The target, an ADP-ribosylation factor from Porphyridiaceae, posed a problem of mixed chemistry. Its binding site placed greasy helical side chains beside glycine-rich loops with exposed backbone, so a binder had to cover a nonpolar surface while compensating nearby polar groups for the water they lost.

Target sequence: MGGAMSTAYVDRYRQRNQKSGRRGILIIGLDGAGKTTVTYQITLGKHVNTVPTMGHNKESMKYEGRKLDLFDVGGSMLVRETWRLYARAADAIIFVVDSADTARLEEAALTLKKLFYTDEQLKKPNPGLANTTLLILANKQDAPGALPSSKIERYFEPDSLPCRAAQVVPCDARSGENIQAGLMWLVNEI

The starting binder was a nanobody (VHH): QVQLQESGGGLVQAGGSLRLSCAASGTTFSRSIMGWYRQAPGKERELVAGITFEGLTVYADSVKSRFTISRDNAKNTVYLQMNSLKPEDTAVYYCAATPYSGPDLDYWGQGTQVTVSS

Modelled complex:
Amino acid sequence: MGGAMSTAYVDRYRQRNQKSGRRGILIIGLDGAGKTTVTYQITLGKHVNTVPTMGHNKESMKYEGRKLDLFDVGGSMLVRETWRLYARAADAIIFVVDSADTARLEEAALTLKKLFYTDEQLKKPNPGLANTTLLILANKQDAPGALPSSKIERYFEPDSLPCRAAQVVPCDARSGENIQAGLMWLVNEI
Amino acid sequence: QVQLQESGGGLVQAGGSLRLSCAASGTTFSRSIMGWYRQAPGKERELVAGITFEGLTVYADSVKSRFTISRDNAKNTVYLQMNSLKPEDTAVYYCAATPYSGPDLDYWGQGTQVTVSS
């Protein structure tokens, strides 16, 4: 038997975790962007506990003395509808982008932007994400045709998003290049 | 292989109620996100409501407060209680499901027609 979770309930959950020193990071992106590989690189070389939770894609770890909950959530159409719920419970978002899949960059940018607004015209910022830190990983930099981070920024316009801080970092999740640098920036901002 | 079977559609007068059901079979979907989409003639398929295995819900603005999604995990079944129906709710309603593990893609039912007359 399932039940509804109110916005107030999600906000209290986030606040209690923050008081205990625990921080949530939501890892999302379109299908095929490389989220699983990014999650692997984030946890590589760290003490990782797979903790049974109500959600299957939650992993807990320590990073530089911080307790982190990682929510690796899928990117199919139905799953994207739940992103806003998980995003409100998290302190940070890692959005993984396939830099070489130029046909889907506009879709990815719009999908991410919609999280930060409550209306279809993208005029009413989502107050639940006003203090959220956003890391956009421009992944697959090793692939032919991958766009540099400056061109990825043109699609995503991170500075215009109504959040606490946003940055685009080019990376190659298969090699791990720049993943830890991006994570360090993100953790220092939360 | 996953199969989703919708039921509960039909013709109803404005202001009335219907309850849609969708049962998953053929493979265990014990940990999945499930939901309902609808498509009216000449329009894009749109989300109506979604529910996580944990019970967290999302609703389209147009149906909020009138529709309630729920699930029975023991029966692998999701429900959509539709109250205060309006003619603009007329559409084919599709059940959708996505497992938390496995391929990152949605599974769809065949759809059930809901018609709301004035």
């Amino acid at each position: 038997m399932g039940g509804a979770m109110s916005t107030a309930y999600v906000d209290r959950y986030r606040q209690r975790n923050q008081k205990s020193g625990r921080r949530g990071i939501l890892i999302i992106g379109l299908d095929g962007a490389g989220k699983t590989t990014v999650t692997y690189q984030i946890t590589l070389g760290k003490h990782v506990n797979t903790v049974p939770t109500m959600g299957h894609n939650k992993e807990s770890m320590k990073y530089e003395g911080r307790k982190l909950d990682l929510f690796d959530v899928g990117g199919s159409m139905l799953v994207r509808e739940t992103w806003r719920l998980y995003a409100r419970a998290a302190d940070a978002i890692i959005f993984v982008v396939d830099s070489a899949d130029t046909a889907r960059l506009e879709e990815a940018a719009l999908t991410l932007k919609k999280l930060f607004y409550t209306d279809e015209q993208l005029k009413k910022p989502n107050p639940g994400l006003a203090n959220t830190t956003l890391l956009i990983l421009a992944n697959k930099q090793d692939a032919p045709g991958a766009l540099p981070s400056s061109k990825i920024e043109r699609y995503f316009e991170p500075d215009s998003l109504p959040c606490r801080a946003a940055q685009v970092v080019p990376c190659d999740a298969r090699s791990g290049e720049n993943i830890q640098a991006g994570l360090m920036w993100l953790v220092n901002e939360i | 292989q996953v199969q989703l079977q919708e039921s509960g559609g039909g013709l109803v007068q404005a202001g009335g109620s219907l309850r849609l059901s969708c049962a998953a079979s053929g493979t265990t979907f014990s940990r999945s996100i499930m939901g309902w989409y609808r498509q009216a003639p000449g329009k894009e398929r749109e989300l109506v409501a979604g529910i996580t295995f944990e019970g967290l819900t999302v609703y389209a603005d147009s149906v909020k407060s009138r529709f309630t999604i729920s699930r029975d995990n023991a029966k692998n079944t999701v429900y959509l209680q539709m109250n205060s129906l309006k003619p603009e709710d007329t559409a084919v309603y599709y059940c959708a499901a996505t497992p938390y593990s496995g391929p990152d893609l949605d599974y769809w039912g065949q759809g059930t027609q809901v018609t709301v007359s004035s």

All structures and binding outcomes described here came from computation, not measurement. Residues are numbered sequentially along each chain, not by an antibody scheme.

## Round 1: I33Y and T52E

The binder's Ile33, in CDR1, lay against target Leu78, Val79 and Thr82, while its Thr52, in CDR2, grazed target Thr82 and Tyr86. Replacing both ranked worse, and the starting design remained the running best. The variant could not be placed reliably on the target. A bulky ring at 33 or a partly buried charge at 52 may have been responsible.

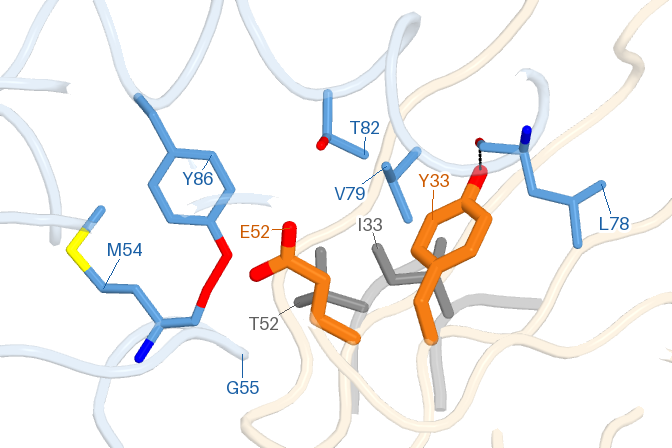
I33Y and T52E near target Leu78, Val79, Thr82 and Tyr86, with old side chains gray, new ones orange and target residues blue. Throughout, dashed lines are the polar contacts of just the one model drawn; the text goes by what most predictions agree on, which may be fewer bonds.

## Round 2: I33V

This replacement shortened the binder's Ile33 by one carbon where it met target Leu78, Val79 and Thr82. The variant scored far above the start and became the running best. Val33 kept Leu78 and Val79 but gave up Thr82, and binder Asp104 gained contact with target Asp31. A smaller nonpolar side chain may have let the nanobody settle more comfortably against the helix.

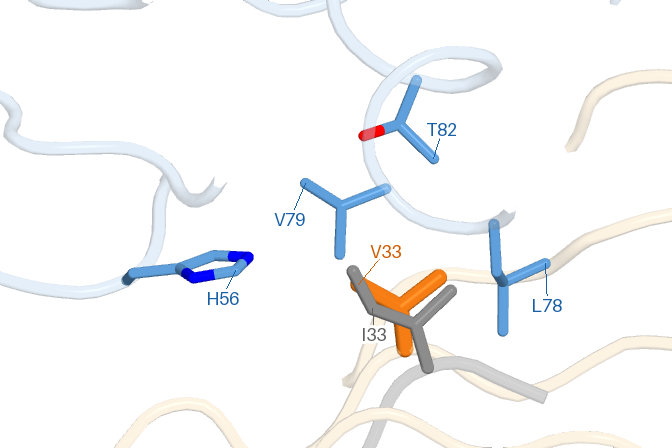
I33V beside target His56, Leu78, Val79 and Thr82.

## Round 3: Y100S and L105K

In CDR3, Tyr100 rested on target Gly55 and His56 and hydrogen-bonded to target Tyr86, while Leu105 only brushed target Ser76. The double replacement was predicted to be beneficial and was carried forward. Ser100 kept the His56 contact, and Lys105 stayed marginal. In CDR2, Thr52 now met target Tyr86, and Glu54 hydrogen-bonded to it and reached target Tyr9. Removing the binder's ring may have freed Tyr86 for CDR2, although neither replacement was tested alone.

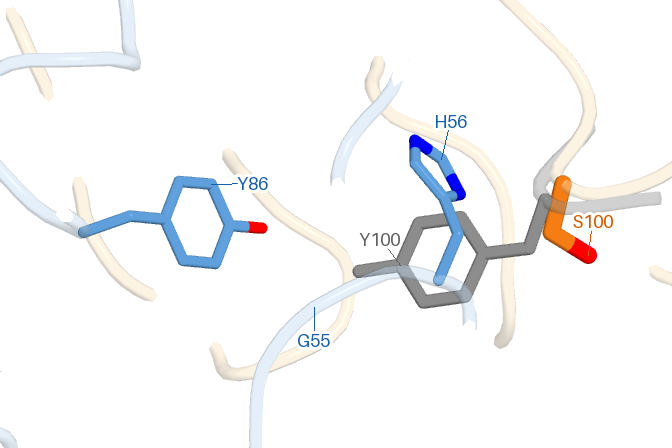
Y100S with target Gly55, His56 and Tyr86.

## Round 4: R31N

Arg31 in CDR1, which leaned on target Pro52, became asparagine. The modelled interaction got weaker, so arginine stayed. Asn31 scarcely reached target His56. Binder Val58 picked up target Glu81, but the CDR2 contacts gained in round 3 disappeared. The long arginine may have helped hold the nanobody in an orientation that suited CDR2.

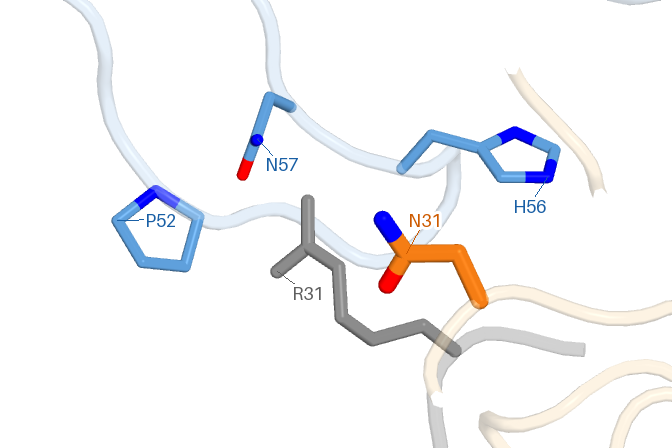
R31N near target Pro52, His56 and Asn57.

## Round 5: G35D and L56F

Gly35 in CDR1 lay just within reach of target Leu78, and Leu56 in CDR2 nestled among target Ser6, Tyr9, Val10 and Leu85. With both replaced, the design ranked far worse and was dropped. No dependable bound arrangement emerged. A carboxylate beside Leu78 was a plausible cause, but the rigid phenylalanine could also have crowded its neighbors.

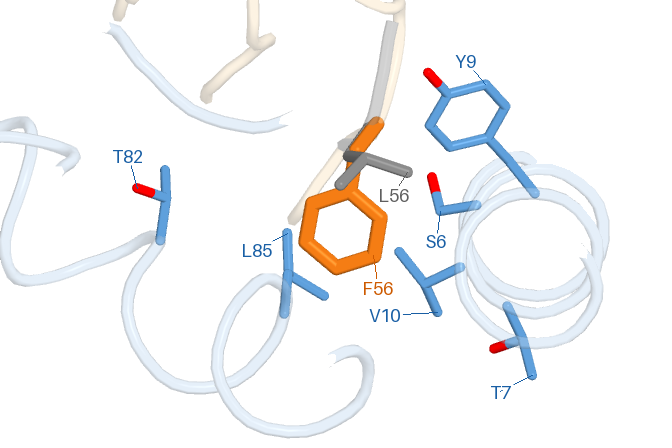
L56F overlaid on the earlier design's pose, among target Ser6, Tyr9, Val10 and Leu85.

## Round 6: F53V and E54P

In CDR2, Phe53 had no persistent partner, whereas Glu54 touched target Tyr9 and Tyr86 and hydrogen-bonded to Tyr86 and the target's Gly55 backbone. The pair of replacements gave a poorer predicted binder and was not kept. Val53 met target Gly55, and Pro54 lay against target Met54 and Gly55. Proline could not reproduce the glutamate's hydrogen bonds, which probably contributed, though valine's share was unknown.

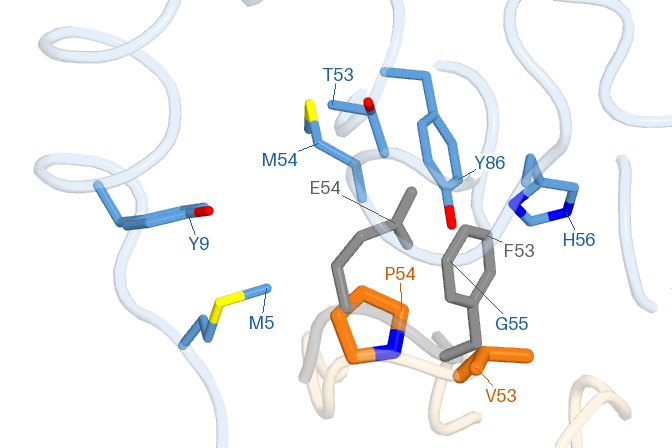
E54P and F53V with target Tyr9, Met54, Gly55 and Tyr86.

## Round 7: R31N and S100L

The binder's Arg31, against target Pro52, again became asparagine, and its Ser100, against target His56, became leucine. This variant scored far below the running best and was discarded. Asn31 made no lasting contact, Leu100 still touched His56, and binder Glu54 lost target Tyr9. The drop exceeded that for R31N alone, suggesting that bulk at 100 carried its own cost, consistent with round 3.

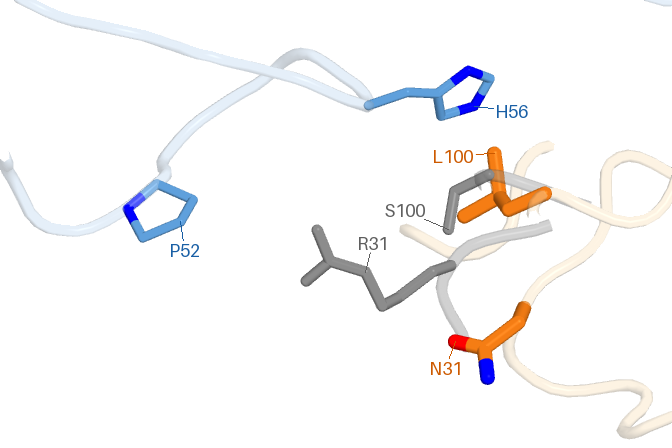
S100L and R31N beside target Pro52 and His56.

## Round 8: G55D and L56M

The binder's Gly55, in CDR2, skimmed target Ser6, and neighboring Leu56 contacted target Ser6, Tyr9, Val10 and Leu85. The modelled interaction got stronger, and both replacements joined the running best. Asp55 had no consistent partner, while Met56 kept Val10 and Leu85 and exchanged the others for target Tyr86. Flexible methionine may have fitted this nonpolar patch better, although aspartate could have helped by shaping the loop.

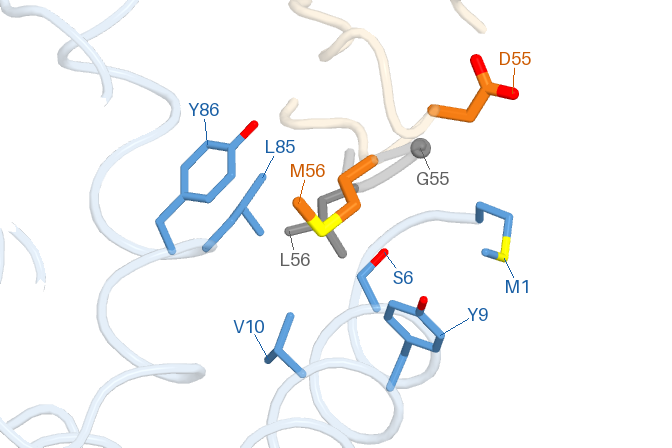
L56M and G55D among target Ser6, Tyr9, Val10, Leu85 and Tyr86.

## Round 9: G35E

Glutamate replaced the binder's Gly35, which had only glancing contact with target Leu78. The change was predicted to be strongly deleterious, and glycine was retained. As with the Asp35 variant, no trustworthy placement was found. Here the acid acted alone, suggesting that this spot had little room for a side chain, little tolerance for charge, or both.

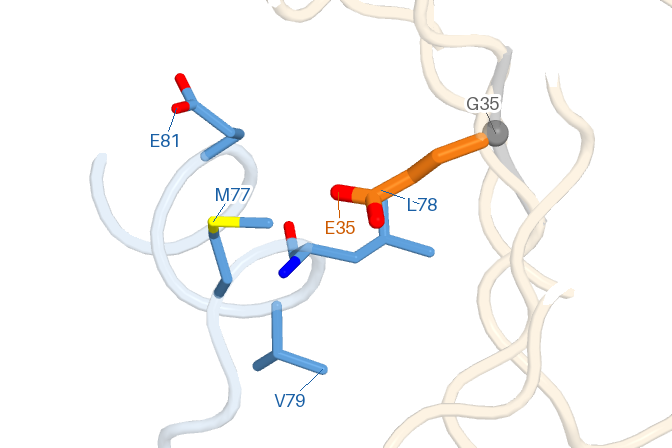
G35E superimposed on the earlier design's pose, near target Met77, Leu78, Val79 and Glu81.

## Round 10: F53P and M56L

In the running best, CDR2's Phe53 now touched target His56, and Met56 covered target Val10, Leu85 and Tyr86. The double replacement ranked worse and was set aside. Pro53 met target Gly55, and Leu56 touched target Ser6 and Leu85. Losing methionine's reach to Val10 and Tyr86 may have mattered, as may exchanging an aromatic ring for a backbone-constraining proline.

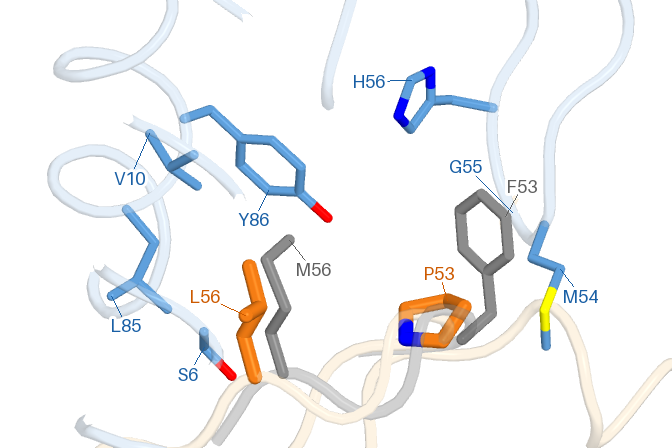
M56L and F53P with target Val10, Gly55, His56, Leu85 and Tyr86.

## Round 11: F53M and D106N

Binder Phe53 rested on target His56. Asp106, in CDR3, lay against target Leu78 and hydrogen-bonded to target Ser76 and the backbone of Met77 and Leu78. Replacing both gave a far poorer predicted binder, leaving the running best unchanged.

Met53 shifted to target Gly55, and Asn106 kept only the bonds to Ser76 and Leu78. Binder Thr52 and Glu54 lost their packing against target Tyr86, Glu54 met target Met54, and binder Asp104 left target Asp31. A carboxylate accepts hydrogen bonds through both oxygens, so the amide was probably a poorer match for backbone NH groups at the helix's start. An effect of Met53 could not be excluded.

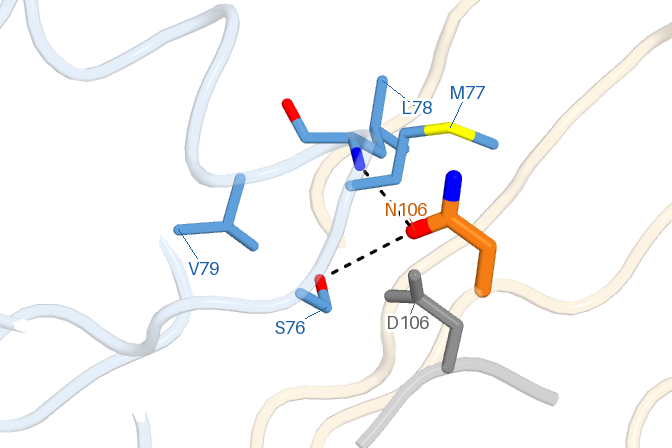
D106N beside target Ser76, Met77, Leu78 and Val79.

## Round 12: E54F

The binder's Glu54, which lay against target Tyr86 and hydrogen-bonded to it, became phenylalanine. The modelled interaction got much weaker, so glutamate stayed. Phe54 contacted target Thr53 and Met54 instead. That packing apparently could not make up for a lost polar link to the tyrosine.

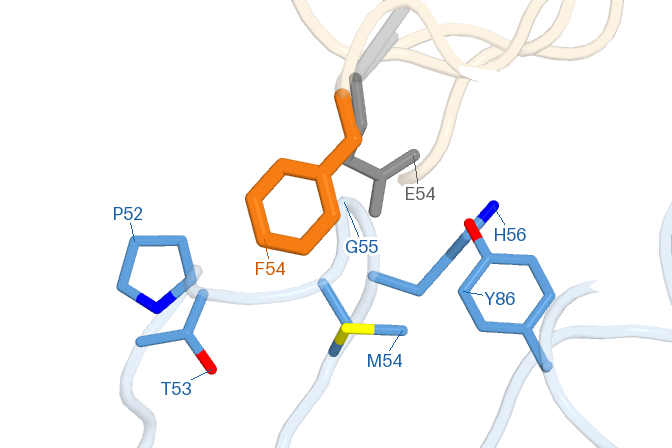
E54F with target Thr53, Met54 and Tyr86.

## Round 13: D104R

Asp104 in CDR3 formed a salt bridge with target Lys35, touched target Asp31, Gly74 and Gly75, and hydrogen-bonded to the backbone of Gly75 and Ser76. The charge reversal ranked far worse and was not adopted. Arg104 lost all those contacts, forming a salt bridge and backbone hydrogen bond with target Asp72 instead. The original niche, offering a lysine and exposed backbone, evidently suited a short anion better than a long cation.

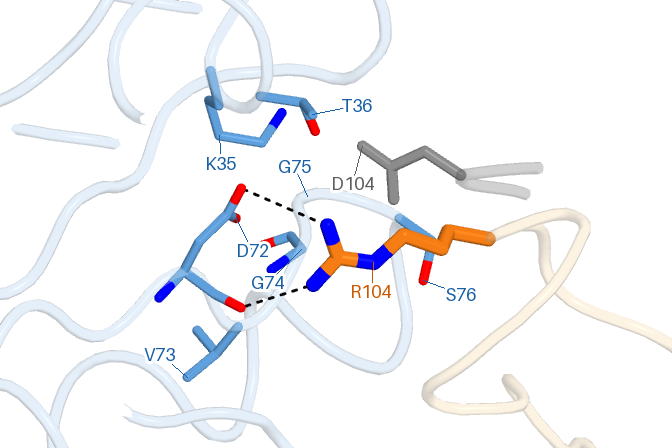
D104R among target Lys35, Asp72, Gly74, Gly75 and Ser76.

## Round 14: F53P and D55G

In CDR2, Phe53 touched target His56, while Asp55 had no stable contact. Their joint replacement was predicted to be deleterious and was left behind. Pro53 lay against target Met54 and Gly55, and the binder's restored glycine found no partner. Proline at 53 was shared with round 10, making it a plausible cause, but it was never tested alone.

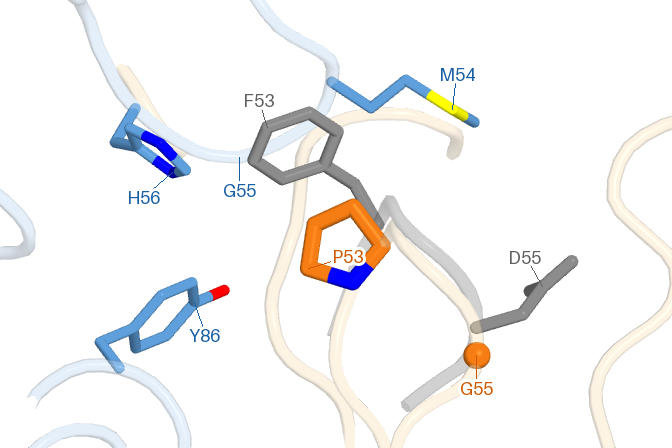
F53P and D55G near target Met54, Gly55, His56 and Tyr86.

## Round 15: E54D and A97L

Binder Glu54 touched and hydrogen-bonded to target Tyr86, and Ala97 in CDR3 grazed target Leu78. The variant scored below the running best, and neither replacement was kept. Asp54 only brushed target Met54, and Leu97 made little more of Leu78. Binder Met56 gained target Met5, while binder Thr52 lost Tyr86. Aspartate was probably too short to reach the tyrosine, though the larger residue at 97 may also have contributed.

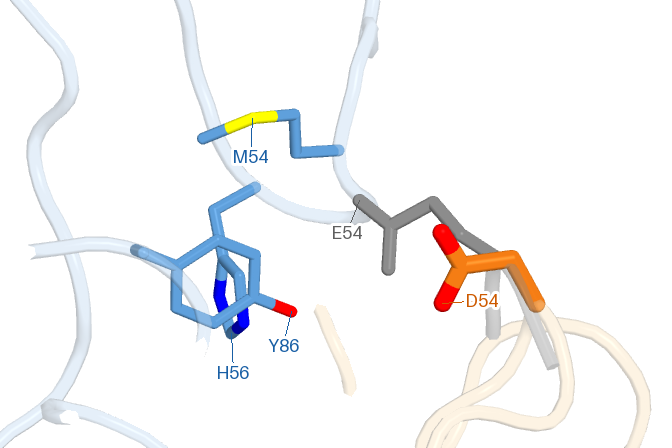
E54D with target Met54, His56 and Tyr86.

## The final design

The best design came from round 8. It carried I33V, G55D, L56M, Y100S and L105K, had a confidently modelled interface, and was a far better predicted binder than the start.

Final sequence: QVQLQESGGGLVQAGGSLRLSCAASGTTFSRSVMGWYRQAPGKERELVAGITFEDMTVYADSVKSRFTISRDNAKNTVYLQMNSLKPEDTAVYYCAATPSSGPDKDYWGQGTQVTVSS

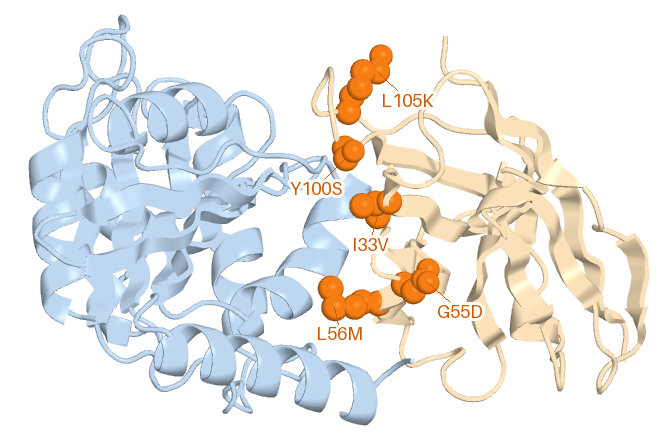
The whole final complex, with the target pale blue, the binder pale orange and side chains that differ from the start as orange spheres.

## What the predictions favored

On the polar side, the predictions favored short acids in CDR3: Asp104 against target Lys35 and the Gly75 and Ser76 backbone, and Asp106 against target Ser76 through Leu78. In CDR2 they favored Glu54, long enough to hydrogen-bond to target Tyr86.

On the nonpolar side, they favored compact Val33 against target Leu78 and Val79, the only gain traced to a single replacement. Framework Tyr37 and Trp108 covered target Met77, and binder Met56 spanned target Val10, Leu85 and Tyr86. Binder Arg31 was worth keeping, while support for Phe53, Met56, small Ser100 and Asp106 came only from paired replacements.

The changes to avoid in the binder were an acid at 35, a positive charge at 104 and loss of the hydrogen bond at 54. Less certainly, the predictions also disfavored bulk at 33 or 100 and proline at 53.